Nanobody mutations at the surface of a HicB family antitoxin

The binder covers the N-terminal residues of its target, a nearby hydrophobic patch and parts of two helical stretches. The target is a HicB family antitoxin from a type II toxin-antitoxin system of Eubacteriales, and the binder is a 118-residue nanobody.

Target sequence: MYKSTLQVAYPFIFHKEDNGGYFIESVDVQGAYTEIHENNISQGILLAEEVLGMTLADLIESGEDIPNPTPIENIKVENGFVNMITVDVEKYIRDMTLVKKTKS

Starting binder: QVQLVESGGGLVQAGGSLRLSCVVSGSNFNIAIYGWYRQAPGKQRELVAAINIFGQTEYVDSVKGRFTISKDNAKKTVYLQMNSLKPEDTADYFCNLQSVLNKGEEVWGQGTQVTVSS

Structure prediction before any mutation:
Amino acid sequence: MYKSTLQVAYPFIFHKEDNGGYFIESVDVQGAYTEIHENNISQGILLAEEVLGMTLADLIESGEDIPNPTPIENIKVENGFVNMITVDVEKYIRDMTLVKKTKS
Amino acid sequence: QVQLVESGGGLVQAGGSLRLSCVVSGSNFNIAIYGWYRQAPGKQRELVAAINIFGQTEYVDSVKGRFTISKDNAKKTVYLQMNSLKPEDTADYFCNLQSVLNKGEEVWGQGTQVTVSS
């Protein structure tokens, strides 16, 4: 049996805010955003991974299409930076048995 | 019930091309990992190419640059484009579905024969 990982990376924009924190949002995955109120980038990355994983898992469980990641070189940021956020979506899939026999 | 039906096999001269199709019915097409496997007489079935729900692909080294796996969600069809075919590609080719949400669940097609003559 072929073993595939559900590991994927998406670009997130870290928009710098006046308070020293960041508003952090996915370019591609609608609804995947978070924020940090202080300049703690490692916390921002961890929160982005969590929201990305939960949002992708919801899309998978709902049978919705998964957006392709935008190439990082195509993203322009005015005040902040772009970081690739890697996630293993399997960590966030909550109820694998409920989707087992979906009729189409 | 989930079913996989392969087509597109046949006899082709070395250097030629074929496109295999695998039509999937009876399941959520987009929530599965698809693979093409092949089995030559007297040999074990081997993975040729796979594509996951994110569209990420994997290939056995012997077909890299020559074969391309793809899928069309609207047609519920998985493809294997085989270019620059060699006699050693001769085998029975099988489509495979692996469930993402129910680990260990797997469905096989009946296979389609590819024969490459020199």

Numbering is sequential along each chain and follows no antibody scheme. All structures and outcomes are computed predictions, untested by experiment. Each mutant is made from and compared with the reference, the best design so far, and its mutations carry forward only where stated.

(1) With tyrosine in place of Gln98 in CDR3, the predicted grip on the target is looser. Glutamine lies against target Met1 and Tyr2 and hydrogen-bonds to the Tyr2 backbone. The mutant has no reliable pose, perhaps because tyrosine cannot reproduce that bond.

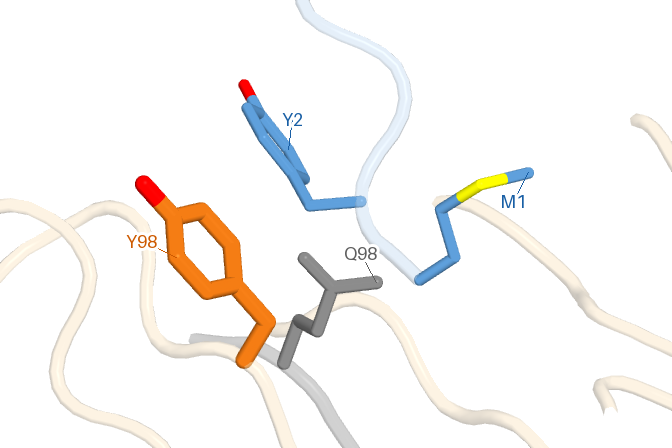
Tyrosine (orange) in place of Gln98 (gray), with target Met1 and Tyr2 (blue). Dashes in these pictures mark polar contacts in a single prediction; the text counts only contacts that most of the models share.

(2) With valine in place of Gln98, predicted binding is reduced. Valine's side chain cannot hydrogen-bond, and the pose is again uncertain. Losses with both a large and a small replacement suggest that glutamine's reach and amide matter.

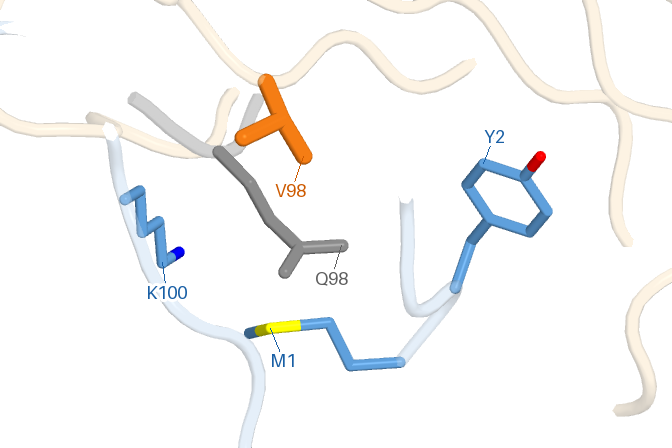
Valine in place of Gln98, with target Met1, Tyr2 and Lys100.

(3) Should CDR2 take leucine in place of Ala50 and tyrosine in place of Glu58, the target is expected to be held more weakly. Both original residues touch target Tyr2, and Glu58 hydrogen-bonds to it. No dependable pose emerges, possibly because the larger pair crowds that ring.

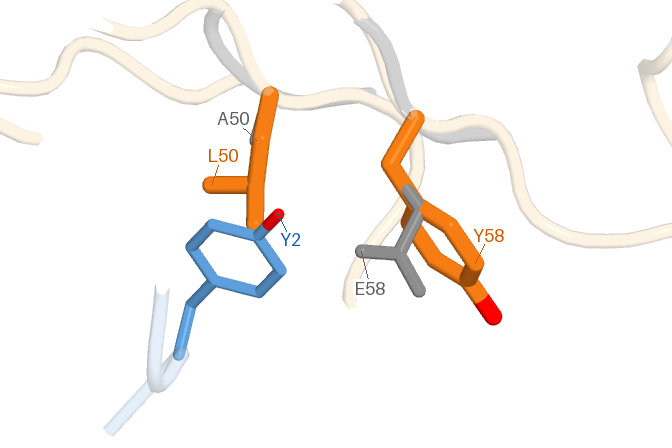
Leucine in place of Ala50 and tyrosine in place of Glu58, overlaid on the reference pose beside target Tyr2.

(4) For proline in place of Ile53 and leucine in place of Phe54, both in CDR2, predicted binding moves sharply upward. Proline keeps the contacts with target Leu6 and Ile60, while leucine retains Leu6 and Ile66 and trades Val8 and Val89 for Ile60. The binder shifts: its Asn30 and Asn73 gain hydrogen bonds to the target backbone at Glu61 and Gly63, and its Gln56 loses one at Gln7. The pair may fit the hydrophobic patch better, and both mutations enter the reference.

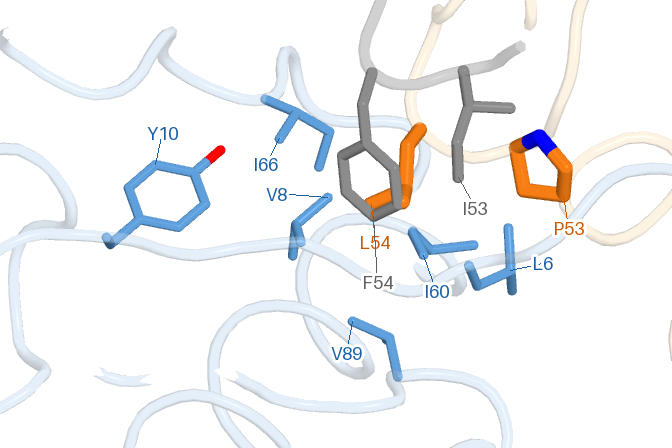
Proline in place of Ile53 and leucine in place of Phe54, with target Leu6, Val8, Ile60, Ile66 and Val89.

(5) With isoleucine in place of Leu54, the modelled hold is much weaker. Isoleucine touches target Leu6 and Val8 but loses Ile60 and Ile66. Since the two residues are isomers, branching near the backbone probably spoils the fit.

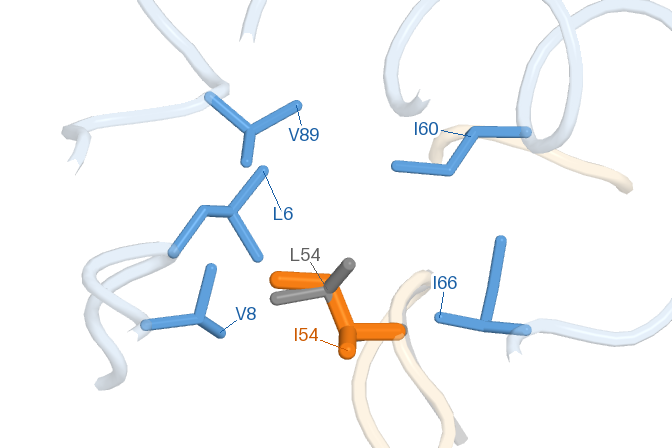
Isoleucine in place of Leu54, with target Leu6, Val8, Ile60 and Ile66.

(6) Threonine in place of Ile33 in CDR1, with aspartate in place of Glu58, enhances predicted affinity. Threonine stays against target Tyr2 and gives up Ser4. Aspartate hydrogen-bonds to Tyr2, which Glu58 in the current reference only touches. Smaller polar neighbours may suit this tyrosine, and both mutations are retained.

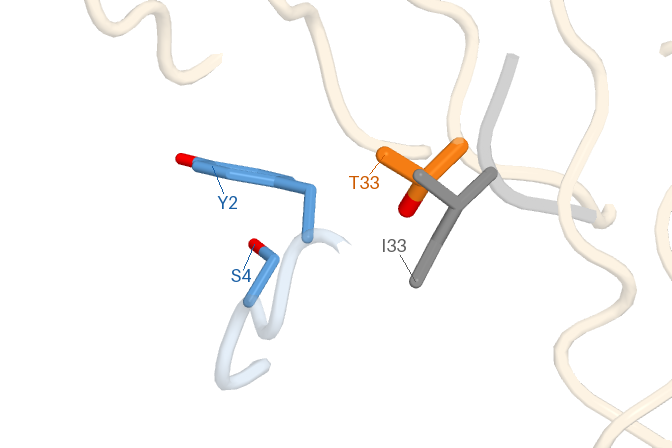
Threonine in place of Ile33, with target Tyr2 and Ser4.

(7) With glutamine in place of Ile31 in CDR1, the computed grip is looser. Isoleucine now rests on target Ile93, whereas glutamine hydrogen-bonds to the backbone of Ile60 and Glu61. Neighbouring bonds rearrange, and binder Pro53 leaves target Leu6. The new polar contacts apparently do not repay the lost hydrophobic ones.

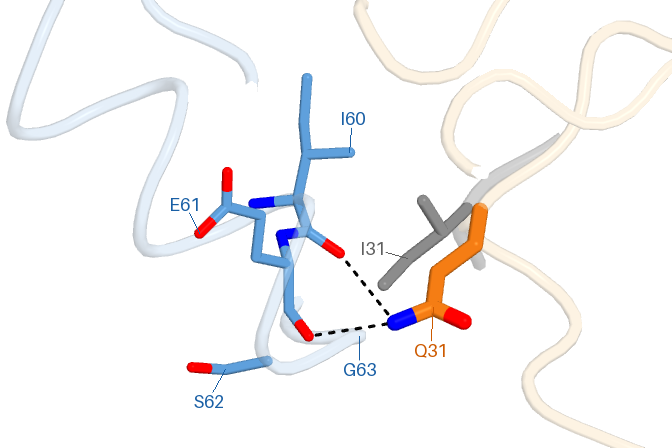
Glutamine in place of Ile31, with target Ile60 to Gly63 and the reference overlaid on the new pose.

(8) With methionine in place of both Asn30 in CDR1 and Glu106 in CDR3, predicted binding is greatly reduced. Asn30 bonds to the backbone of target Glu61, and Glu106 lies against target Met1. The mutant cannot be placed reliably, and neither mutation can be singled out.

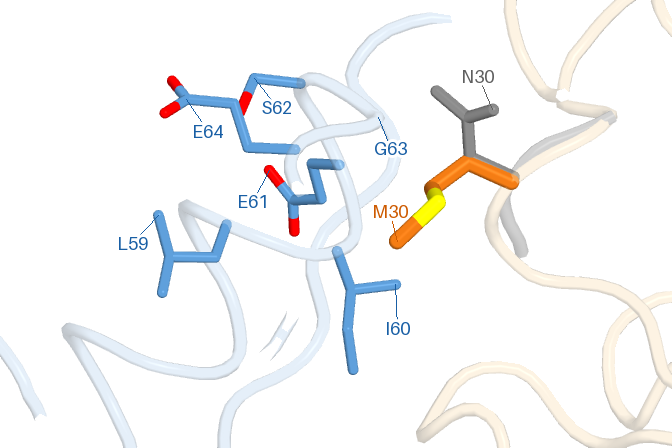
Methionine in place of Asn30, overlaid on the reference pose beside target Leu59 to Glu64.

(9) Should CDR2 take isoleucine in place of Gln56, the target is expected to be held about as tightly. Glutamine only grazes target Thr5, Gln7 and Val8, and isoleucine grazes Val8, so the position seems peripheral.

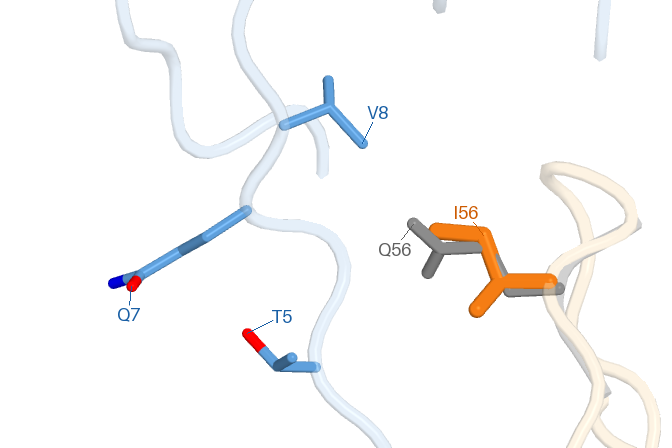
Isoleucine in place of Gln56, with target Thr5, Gln7 and Val8.

(10) For threonine in place of Ile31 and aspartate in place of Asn52 in CDR2, predicted binding moves steeply downward. Asn52 hydrogen-bonds to target Ser4 and the Thr5 backbone and touches Leu6. Aspartate, lacking the amide donor, merely brushes Thr5. The pose shifts, and position 31 exchanges target Ile93 for Leu6 and Ile66, so either mutation may be responsible.

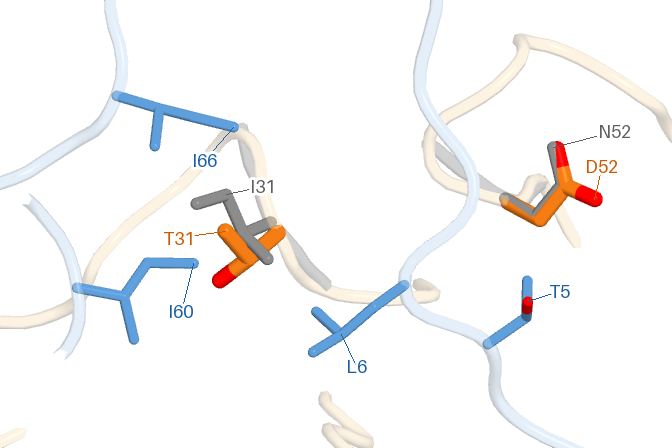
Threonine in place of Ile31 and aspartate in place of Asn52, with target Thr5, Leu6 and Ile66 and the reference overlaid on the new pose.

(11) With glutamine in place of both Ile31 and Glu106, the modelled hold is much weaker. Gln31 behaves as in mutant 7, and binder Leu54 also loses target Ile60. Gln106 still touches target Met1, yet the deeper loss suggests that the glutamate's charge contributes.

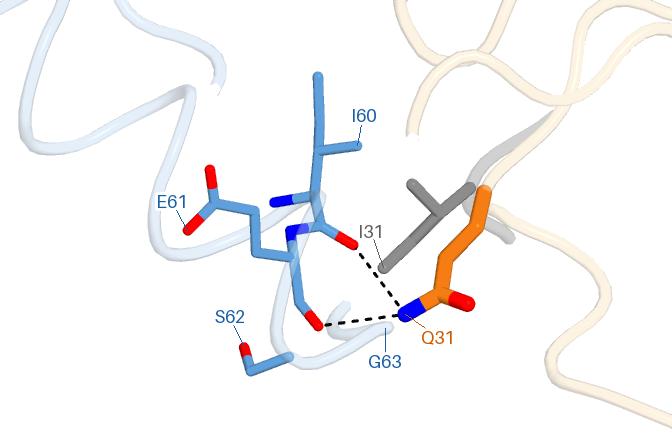
Glutamine in place of Ile31, with target Ile60 to Gly63 and the reference overlaid on the new pose.

(12) Valine in place of Ile31, with proline in place of Leu54, greatly reduces predicted affinity. In the reference, Ile31 meets target Ile93 and Leu54 reaches Leu6, Ile60, Ile66 and Val89. The mutant finds no trustworthy pose, perhaps because shorter side chains underfill these sites or proline distorts CDR2.

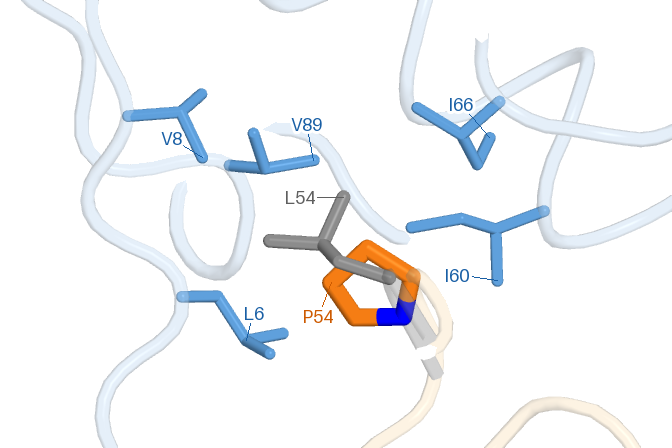
Proline in place of Leu54, overlaid on the reference pose beside target Leu6, Ile60, Ile66 and Val89.

(13) With asparagine in place of Gly55 in CDR2 and glutamine in place of Glu106, the predicted grip is looser. Asparagine skims target Ile66 where glycine has no lasting contact, and position 106 stays against Met1. These contacts do not explain the loss.

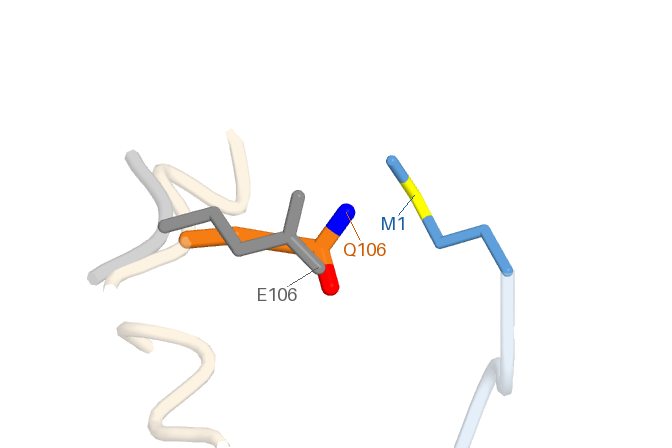
Glutamine in place of Glu106, with target Met1.

(14) With glycine in place of Asn28 in CDR1 and aspartate in place of Gly104 in CDR3, computed binding is essentially unaltered. Neither position steadily engages the target, before or after. Binder Val100 and Leu101 gain backbone hydrogen bonds to target Arg94, without evident net benefit.

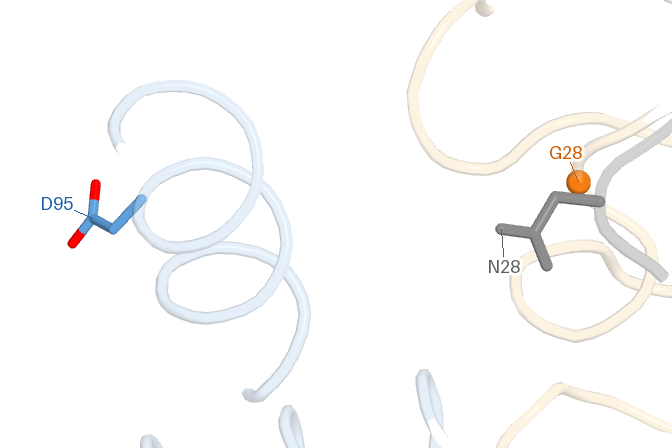
Glycine in place of Asn28, with target Asp95.

(15) Should the binder take aspartate in place of Asn28, the target is expected to be held more tightly. Neither residue makes a lasting contact, but binder Val100 and Leu101 gain backbone bonds to target Arg94, and Leu101 settles against it. Mutant 14 gains the same bonds without improving, so the cause remains uncertain. Asp28 joins the reference.

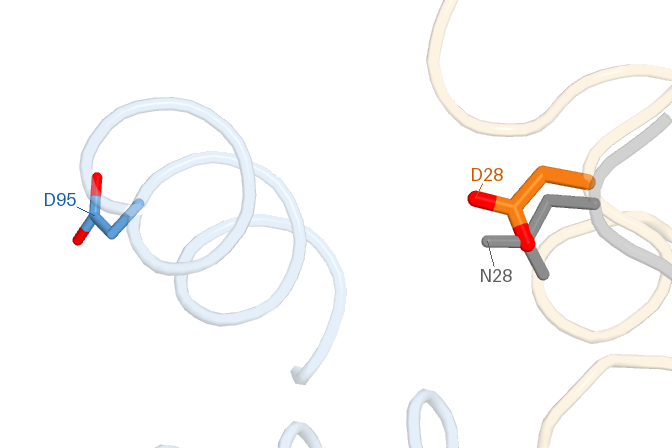
Aspartate in place of Asn28, with target Asp95.

(16) For valine in place of Leu54 and tryptophan in place of Gly104, predicted binding moves sharply downward. Valine keeps target Ile60 but exchanges Leu6 and Ile66 for Val8 and Val89, recalling the similarly branched isoleucine. Tryptophan loses glycine's faint contact with target Met1 and may share the blame.

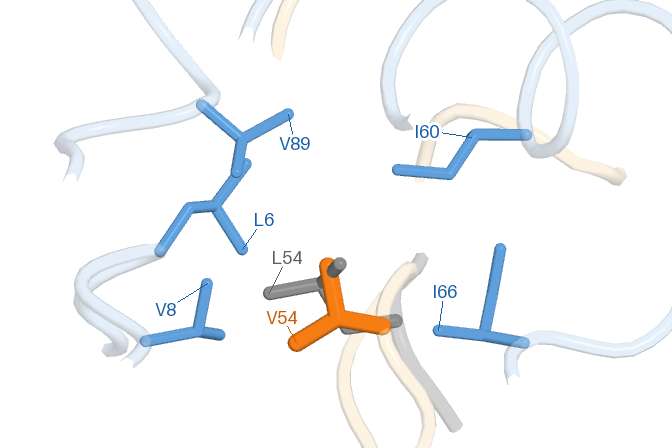
Valine in place of Leu54, with target Leu6, Val8, Ile60, Ile66 and Val89.

(17) With leucine in place of Asn30, the modelled hold is weaker. Leucine touches target Gly63 but cannot make asparagine's bond to the Glu61 backbone, and binder Asn73 no longer rests against Gly63. This stretch of backbone appears to prefer a polar partner at position 30.

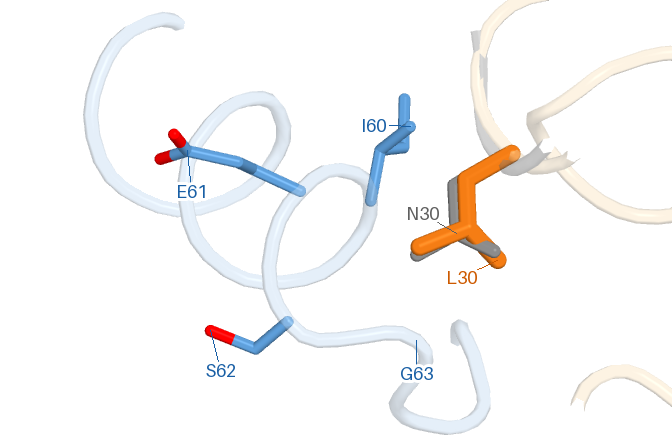
Leucine in place of Asn30, with target Ile60 to Gly63.

(18) Glutamine in place of Leu54, with glycine in place of Asp58, greatly reduces predicted affinity. The first puts a polar group where leucine meets target Leu6, Ile60 and Ile66, and the second removes a side chain bonded to Tyr2. Either could explain why no reliable pose results.

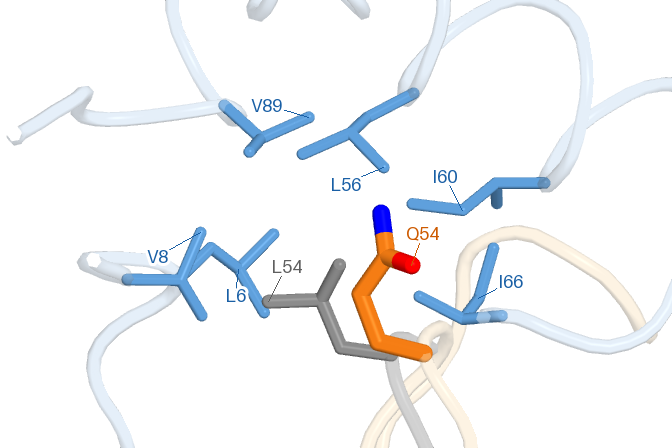
Glutamine in place of Leu54, overlaid on the reference pose beside target Leu6, Ile60 and Ile66.

The best design is mutant 15, which carries Asp28, Thr33, Pro53, Leu54 and Asp58. It has a confidently modelled interface and is predicted to bind far better than the starting nanobody.

Final binder: QVQLVESGGGLVQAGGSLRLSCVVSGSDFNIATYGWYRQAPGKQRELVAAINPLGQTDYVDSVKGRFTISKDNAKKTVYLQMNSLKPEDTADYFCNLQSVLNKGEEVWGQGTQVTVSS

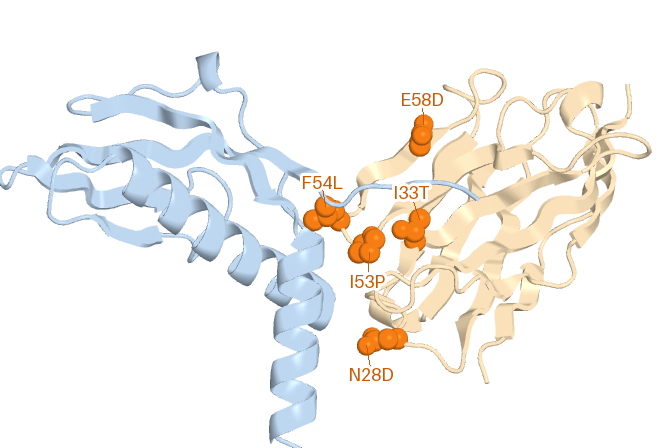
The final complex, with the target pale blue, the binder pale orange and the mutated side chains as orange spheres.

The predictions favor a close hydrophobic fit to target Leu6, Ile60 and Ile66, supplied by binder Pro53 and Leu54, with binder Ile31 against target Ile93. Around target Met1 and Tyr2, they favor hydrogen bonds from Gln98 and Asp58, compact Thr33 and Ala50, and probably an acid at 106. Asparagines at 30 and 52 suit the target's Glu61 backbone and Ser4, respectively. Binder Val100, Leu101 and Lys103 cover the helix bearing target Glu90 and Arg94, and Asp28 appears to help indirectly. The predictions disfavor isoleucine at 54, glutamine at 31, leucine at 30, and tyrosine or valine at 98. On the weaker evidence of paired mutations, they also argue against valine, proline or glutamine at 54, aspartate at 52, and added bulk at 50 and 58.